Student: The target is a heme biosynthesis enzyme from a Flammeovirgaceae bacterium, possibly just one domain: MNIKRVKKLQKLLEKNPLDPFLIYAMTLEFLGKNNEFCLASFRKLLNEFPDYLPTYYQAAKLFADCGYVKEARATYELGIKKTELSKEIKALEEIKNAFKNFELEHEN

The starting minibinder is: MSEEELLEELAIQAFFGLLVLRDYPQPIPDKKALVKALEKAHRRYARARERGEKPSPRAYLKEVKAILEKYGAERFMPPELYERV

Predicted structure:
Amino acid sequence: MNIKRVKKLQKLLEKNPLDPFLIYAMTLEFLGKNNEFCLASFRKLLNEFPDYLPTYYQAAKLFADCGYVKEARATYELGIKKTELSKEIKALEEIKNAFKNFELEHEN
Amino acid sequence: MSEEELLEELAIQAFFGLLVLRDYPQPIPDKKALVKALEKAHRRYARARERGEKPSPRAYLKEVKAILEKYGAERFMPPELYERV
């Protein structure tokens, strides 16, 4: 955890607490340091900012790494659907590839 | 707060976007090239500021936007980048 980066992100969040980019960036600073915080934060992002597409890969990966395989699958599937609706072709290819790797690792 | 100061804060946010891309796994095939291009743009902007040259944050952010568009990575930066720049 980089304390200086966290303090700067916290100040930015105080000015704009509903910015999904800032919430996402803050959450990533705690990866590998506080899984309970990260899980709660990603679930909040998925619920409150479902169109913030970067969440889906990171949340699904953490869910899988923590053993929540069904939640990880649902998160990948929803992320693919949301990315299809956004019509961001490169983003769609990227998350589909991530989902394929998840399936190879966790479903056989 | 002036528009210039708002854009300078947005430049700080874009730097966090770069750090997030660099420091955490992302499902981007060309991530190394994307990060290298963003780092080059940031170094130029940051060095100019360290020298007291007052580089344009808007010009820097436009460069960041062009790099993101080239790699299809717009979603990894603040949405405000696309509203203000």

How does it sit?

Tutor: All structures and outcomes here are computed predictions, with nothing measured experimentally. On the binder's first helix, Q13, F16 and V20 cover a patch including target L9, L12, L22, A25 and L28, while E9 and D23 form salt bridges with target K15 and R5. The following loop, from binder Y24 to P29, reaches target L28, Y57, Q58 and E94. A later loop places binder R75, F76 and P78 against target P54, E94 and F21.

Student: That is our reference until something beats it. I'm tempted to drop the first binder substitution, G17R, from the panel. Would that mean missing a better binder?

Tutor: No, drop it; predicted binding declines sharply. G17, in the first helix, only grazes target F21, and with arginine the binder has no reliable placement. There may be too little room for a long side chain.

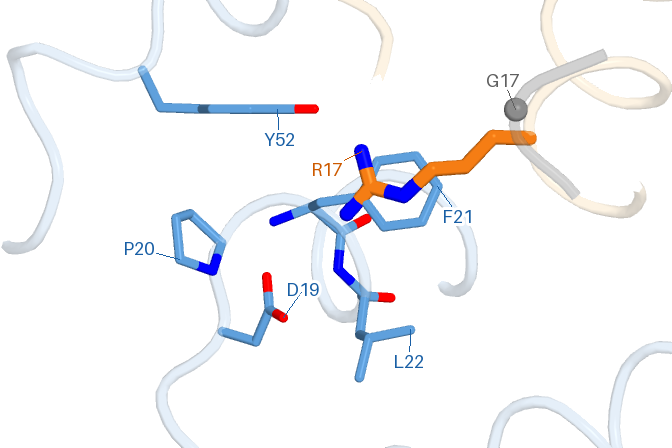
G17R overlaid on the reference pose, with the old residue gray, the new one orange and target residues, including D19, F21 and L22, blue. Dashes in these pictures mark polar contacts in a single prediction; the text goes by what most predictions agree on, which may be fewer bonds.

Student: If the R75E variant were made, would it lose grip on the target?

Tutor: Yes, its predicted grip would loosen greatly. Binder R75 rests on target P54 and A91 and pairs with E94. Glutamate leaves the binding mode uncertain, plausibly because it turns that attraction into repulsion.

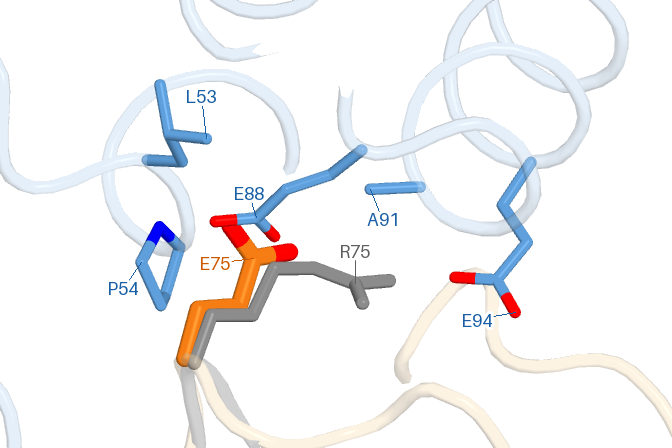
R75E overlaid on the reference pose, near target P54, A91 and E94.

Student: Is I12L expected to enhance or reduce affinity?

Tutor: It is expected to do neither. On the first helix, isoleucine brushes target L12, while leucine settles against it. The closer contact brings no clear gain, so the reference keeps I12.

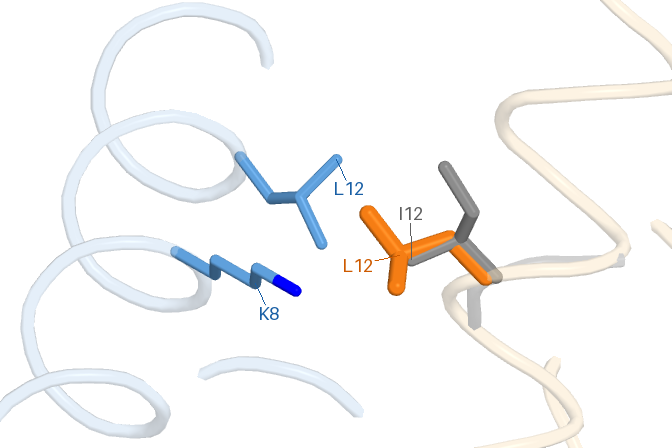
I12L beside target K8 and L12.

Student: Does binding survive Y24K intact?

Tutor: No, it is predicted to weaken severely. Binder Y24 lies against target L28 and L31 and hydrogen-bonds to the L28 backbone. Lysine yields no dependable complex; a flexible, charged chain probably covers those leucines poorly.

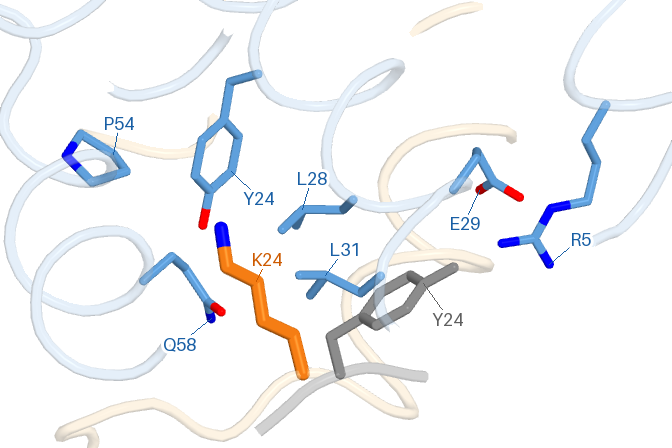
Y24K overlaid on the reference pose, near target L28, E29 and L31.

Student: If L19M were made, would binding suffer?

Tutor: Yes, predicted binding would suffer badly. Binder L19, on the first helix, leans on target R5, and methionine leaves the docking unresolved. Branched leucine may support arginine's hydrocarbon stem better, though that hardly explains so large a loss.

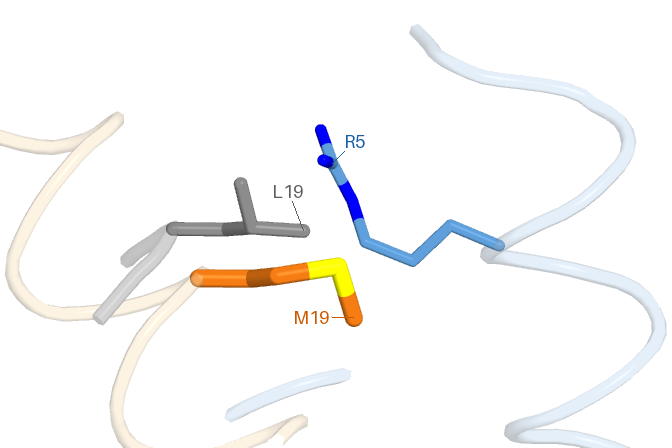
L19M beside target R5.

Student: Is complex formation favoured or disfavoured by Y71V?

Tutor: Strongly disfavoured, in the prediction. Y71, on the binder's third helix, only skims target K90, yet the valine variant has no convincing placement. The contacts don't explain this; tyrosine might support the binder's own fold.

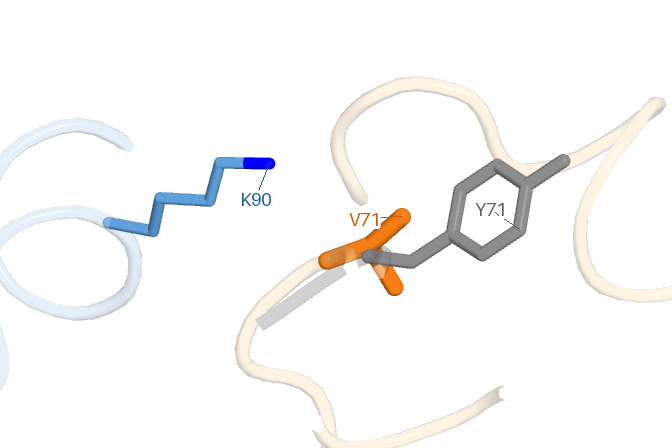
Y71V overlaid on the reference pose, near target K90.

Student: Would dropping Q13F mean missing a better binder?

Tutor: No, computed binding falls steeply. Binder Q13 fits against target L12 and L22. Phenylalanine would seem to suit leucines, but no trustworthy arrangement emerges, so the rigid ring may be the wrong shape for the space.

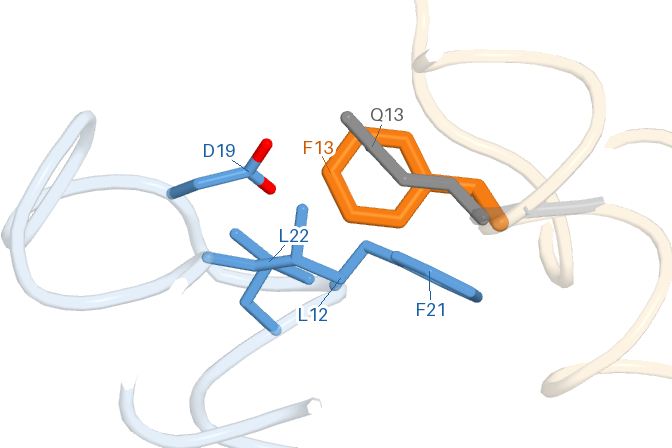
Q13F overlaid on the reference pose, near target L12 and L22.

Student: Would the G17W variant lose grip?

Tutor: Yes, its modelled grip would loosen drastically. Glycine's faint contact with target F21 gives way to an uncertain complex. An aromatic side chain fares as poorly as a charged one, suggesting that bulk is the trouble.

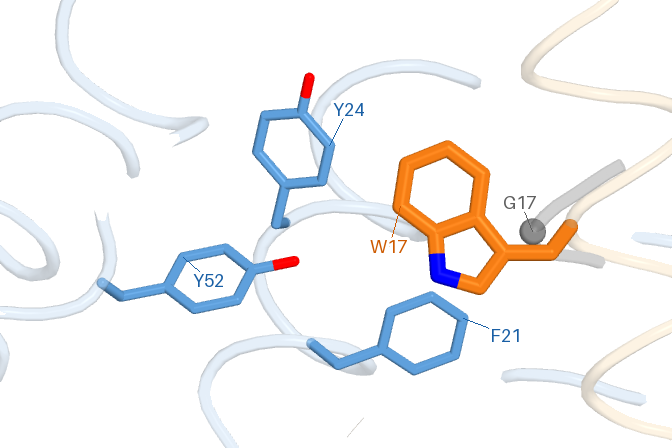
G17W overlaid on the reference pose, near target F21, Y24 and Y52.

Student: Should we expect R75F to enhance affinity or reduce it?

Tutor: Expect a large reduction. Phenylalanine could in principle cover target P54 and A91, but cannot form arginine's salt bridge with target E94, and no settled binding mode appears. Both replacements here point to a need for that pairing.

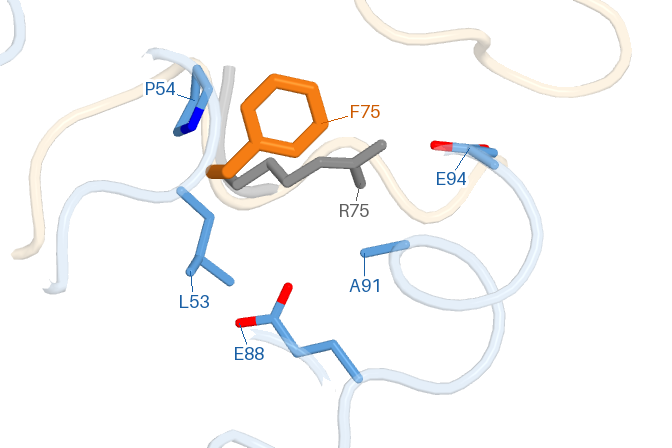
R75F overlaid on the reference pose, near target P54, A91 and E94.

Student: Does binding come through M77L intact?

Tutor: No, predicted binding weakens greatly. M77, in the binder's later loop, has only marginal contact with target F21, yet leucine leaves the placement in doubt. That contact cannot account for the result.

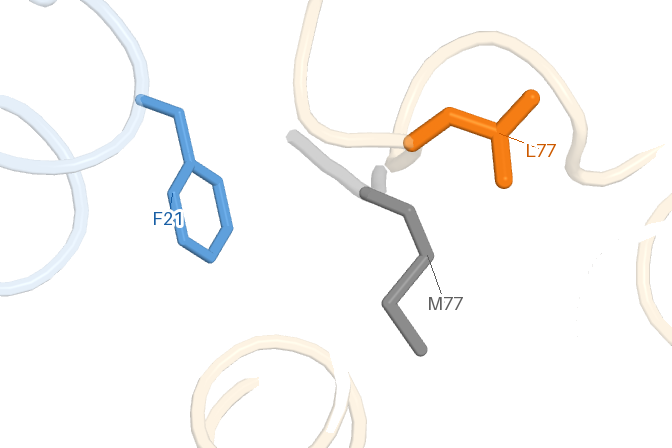
M77L beside target F21.

Student: Would binding suffer with E9Q?

Tutor: Yes, it is predicted to suffer heavily. Binder E9 forms a salt bridge with target K15. Glutamine has a similar size but no charge and gives no reliable complex, which suggests the charge helps anchor the first helix.

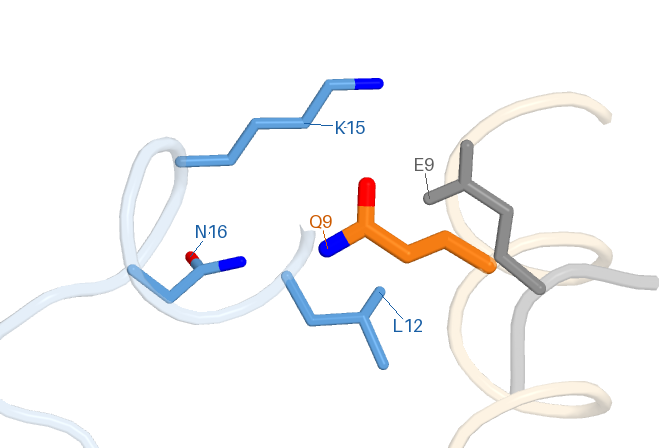
E9Q beside target L12, K15 and N16.

Student: Does F16I favour or disfavour complex formation?

Tutor: It is predicted to favour it, and this variant becomes the reference. Binder F16 spreads across target R5, K8, L9 and L12, whereas isoleucine concentrates on L9. Meanwhile, binder I12 gains contact with target K8, and binder V20 loses contact with target L28. The smaller, branched side chain may let the helix seat more comfortably. Touching more residues need not mean fitting better.

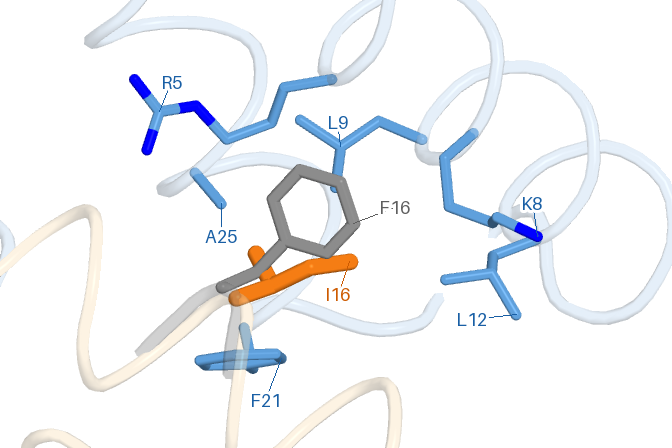
F16I among target R5, K8, L9 and L12.

Student: The next step tries G17R with I16 in place. Would I miss a better binder by dropping it?

Tutor: No, predicted binding again declines sharply. Glycine still lies just within reach of target F21, and arginine again leaves the docking uncertain. Shrinking its neighbour apparently opens no room for it.

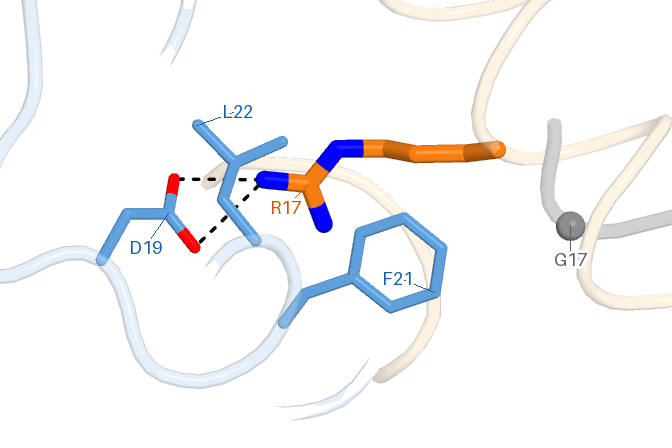
G17R beside target D19, F21 and L22.

Student: If Y24F were made, would the binder lose grip?

Tutor: No, its predicted grip stays about the same, and the reference keeps tyrosine. Binder Y24 now rests on target L28 and E29, hydrogen-bonding to the L28 backbone and to E29. Phenylalanine gives up those bonds but covers both residues and target L31. Given the lysine result, the ring seems more important than the hydroxyl.

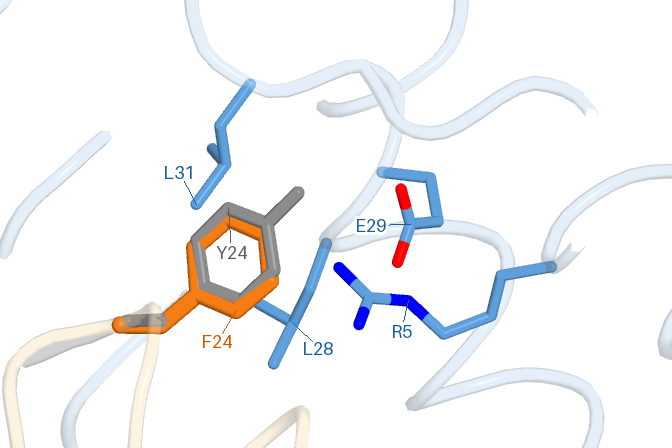
Y24F beside target L28, E29 and L31.

Student: Is M77D expected to raise or lower affinity?

Tutor: It is expected to lower it greatly. Methionine only brushes target F21, and aspartate gives no credible placement. Since nonpolar leucine also fares badly, charge cannot be the whole story; methionine's shape may help organize the loop.

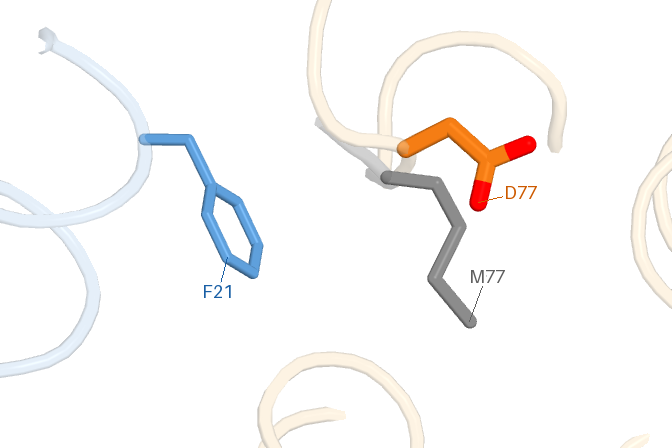
M77D beside target F21.

Student: Does binding survive E80S intact?

Tutor: Yes, and it is predicted to improve, so E80S joins F16I in the reference. Neither glutamate nor serine at this site on the binder's fourth helix keeps a consistent target contact, so contacts don't explain the gain. Less long-range repulsion from target D19 is one guess.

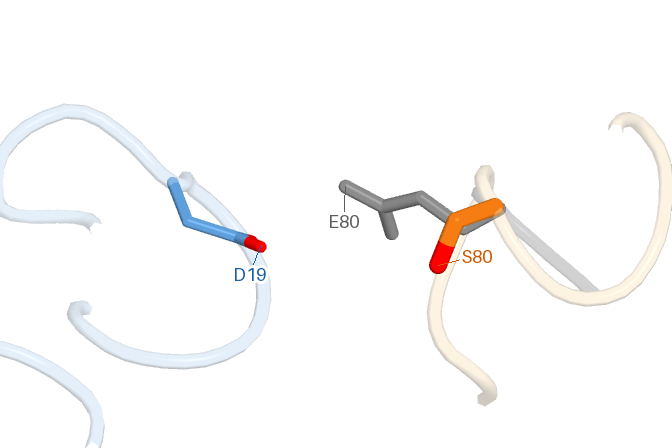
E80S shown with target D19.

Student: If I12H were added, would binding suffer?

Tutor: Yes, modelled binding would fall a long way. Both isoleucine and histidine lie against target K8, so no lost contact explains it. As leucine is tolerated at an earlier step, this position may prefer an aliphatic side chain to a polar ring.

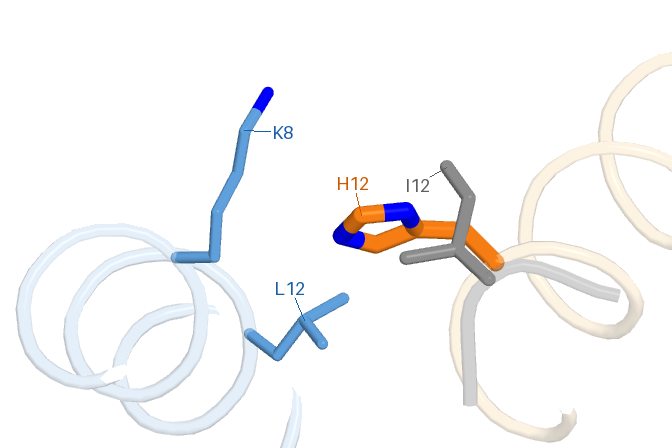
I12H beside target K8 and L12.

Student: Is complex formation favoured or disfavoured by P78S?

Tutor: Heavily disfavoured, by prediction. Serine keeps proline's contact with target F21 and adds a hydrogen bond to target D19, while binder P29 gains contact with target K90. Binder R75 picks up target L53 and switches its salt bridge from target E94 to E88. Proline's rigidity may hold the loop in a shape worth more than these new contacts.

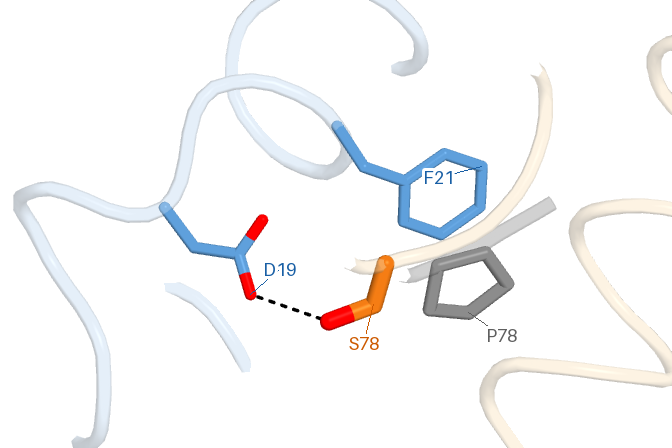
P78S beside target D19 and F21.

Student: What about G17R with both I16 and S80 present? Would dropping it cost me a better binder?

Tutor: No, drop it; expected binding is far weaker. Glycine's light touch on target F21 is again replaced by an unresolved complex, consistent with crowding.

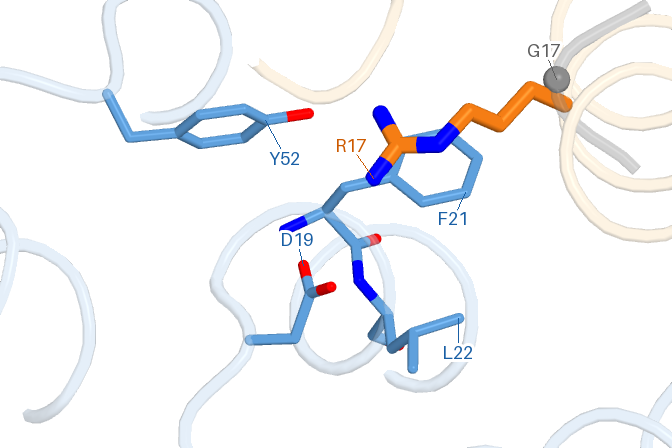
G17R overlaid on the reference pose, near target D19, F21, L22 and Y52.

Student: Which design comes out best overall?

Tutor: The one carrying F16I and E80S. It is predicted to bind far better than the start, with a confidently modelled interface: MSEEELLEELAIQAFIGLLVLRDYPQPIPDKKALVKALEKAHRRYARARERGEKPSPRAYLKEVKAILEKYGAERFMPPSLYERV

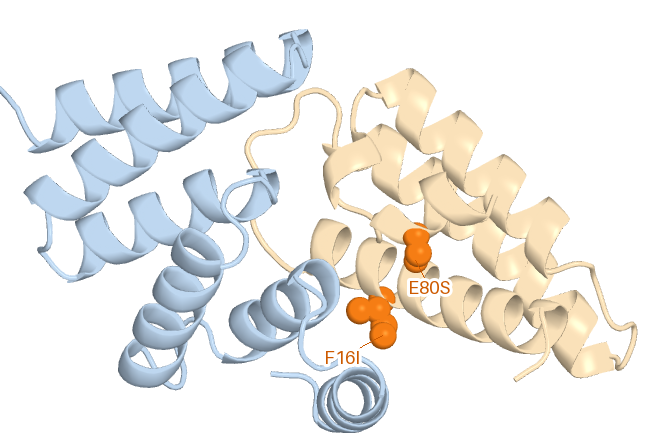
The final complex, with the target pale blue, the binder pale orange and the side chains changed by F16I and E80S as orange spheres.

Student: So what does this target want from a binder?

Tutor: The predictions favour a closely fitted first helix. Binder position 16 does better with isoleucine than phenylalanine, ending up against target K8 and L9. Position 12 suits isoleucine or leucine, Q13 fits target L12 and L22, and L19 supports target R5. Position 17 is best left as glycine, though only large replacements are tried.

They also favour charge pairs from binder E9 to target K15 and from binder R75 to target E94. The binder's loops want an aromatic ring at 24 over target L28, proline at 78 against target F21, and methionine at 77. At the margins, they favour keeping binder Y71 and using serine over glutamate at 80. Binder V20, D23, P25, P27, P29 and F76 also contact the target, but their preferences are untested.

The predictions argue against bulk at binder position 17, phenylalanine at 13, histidine at 12, lysine at 24 and losing the charge at 9 or 75. Even the mild-looking swaps between leucine and methionine at 19 and 77 are predicted to cost a great deal.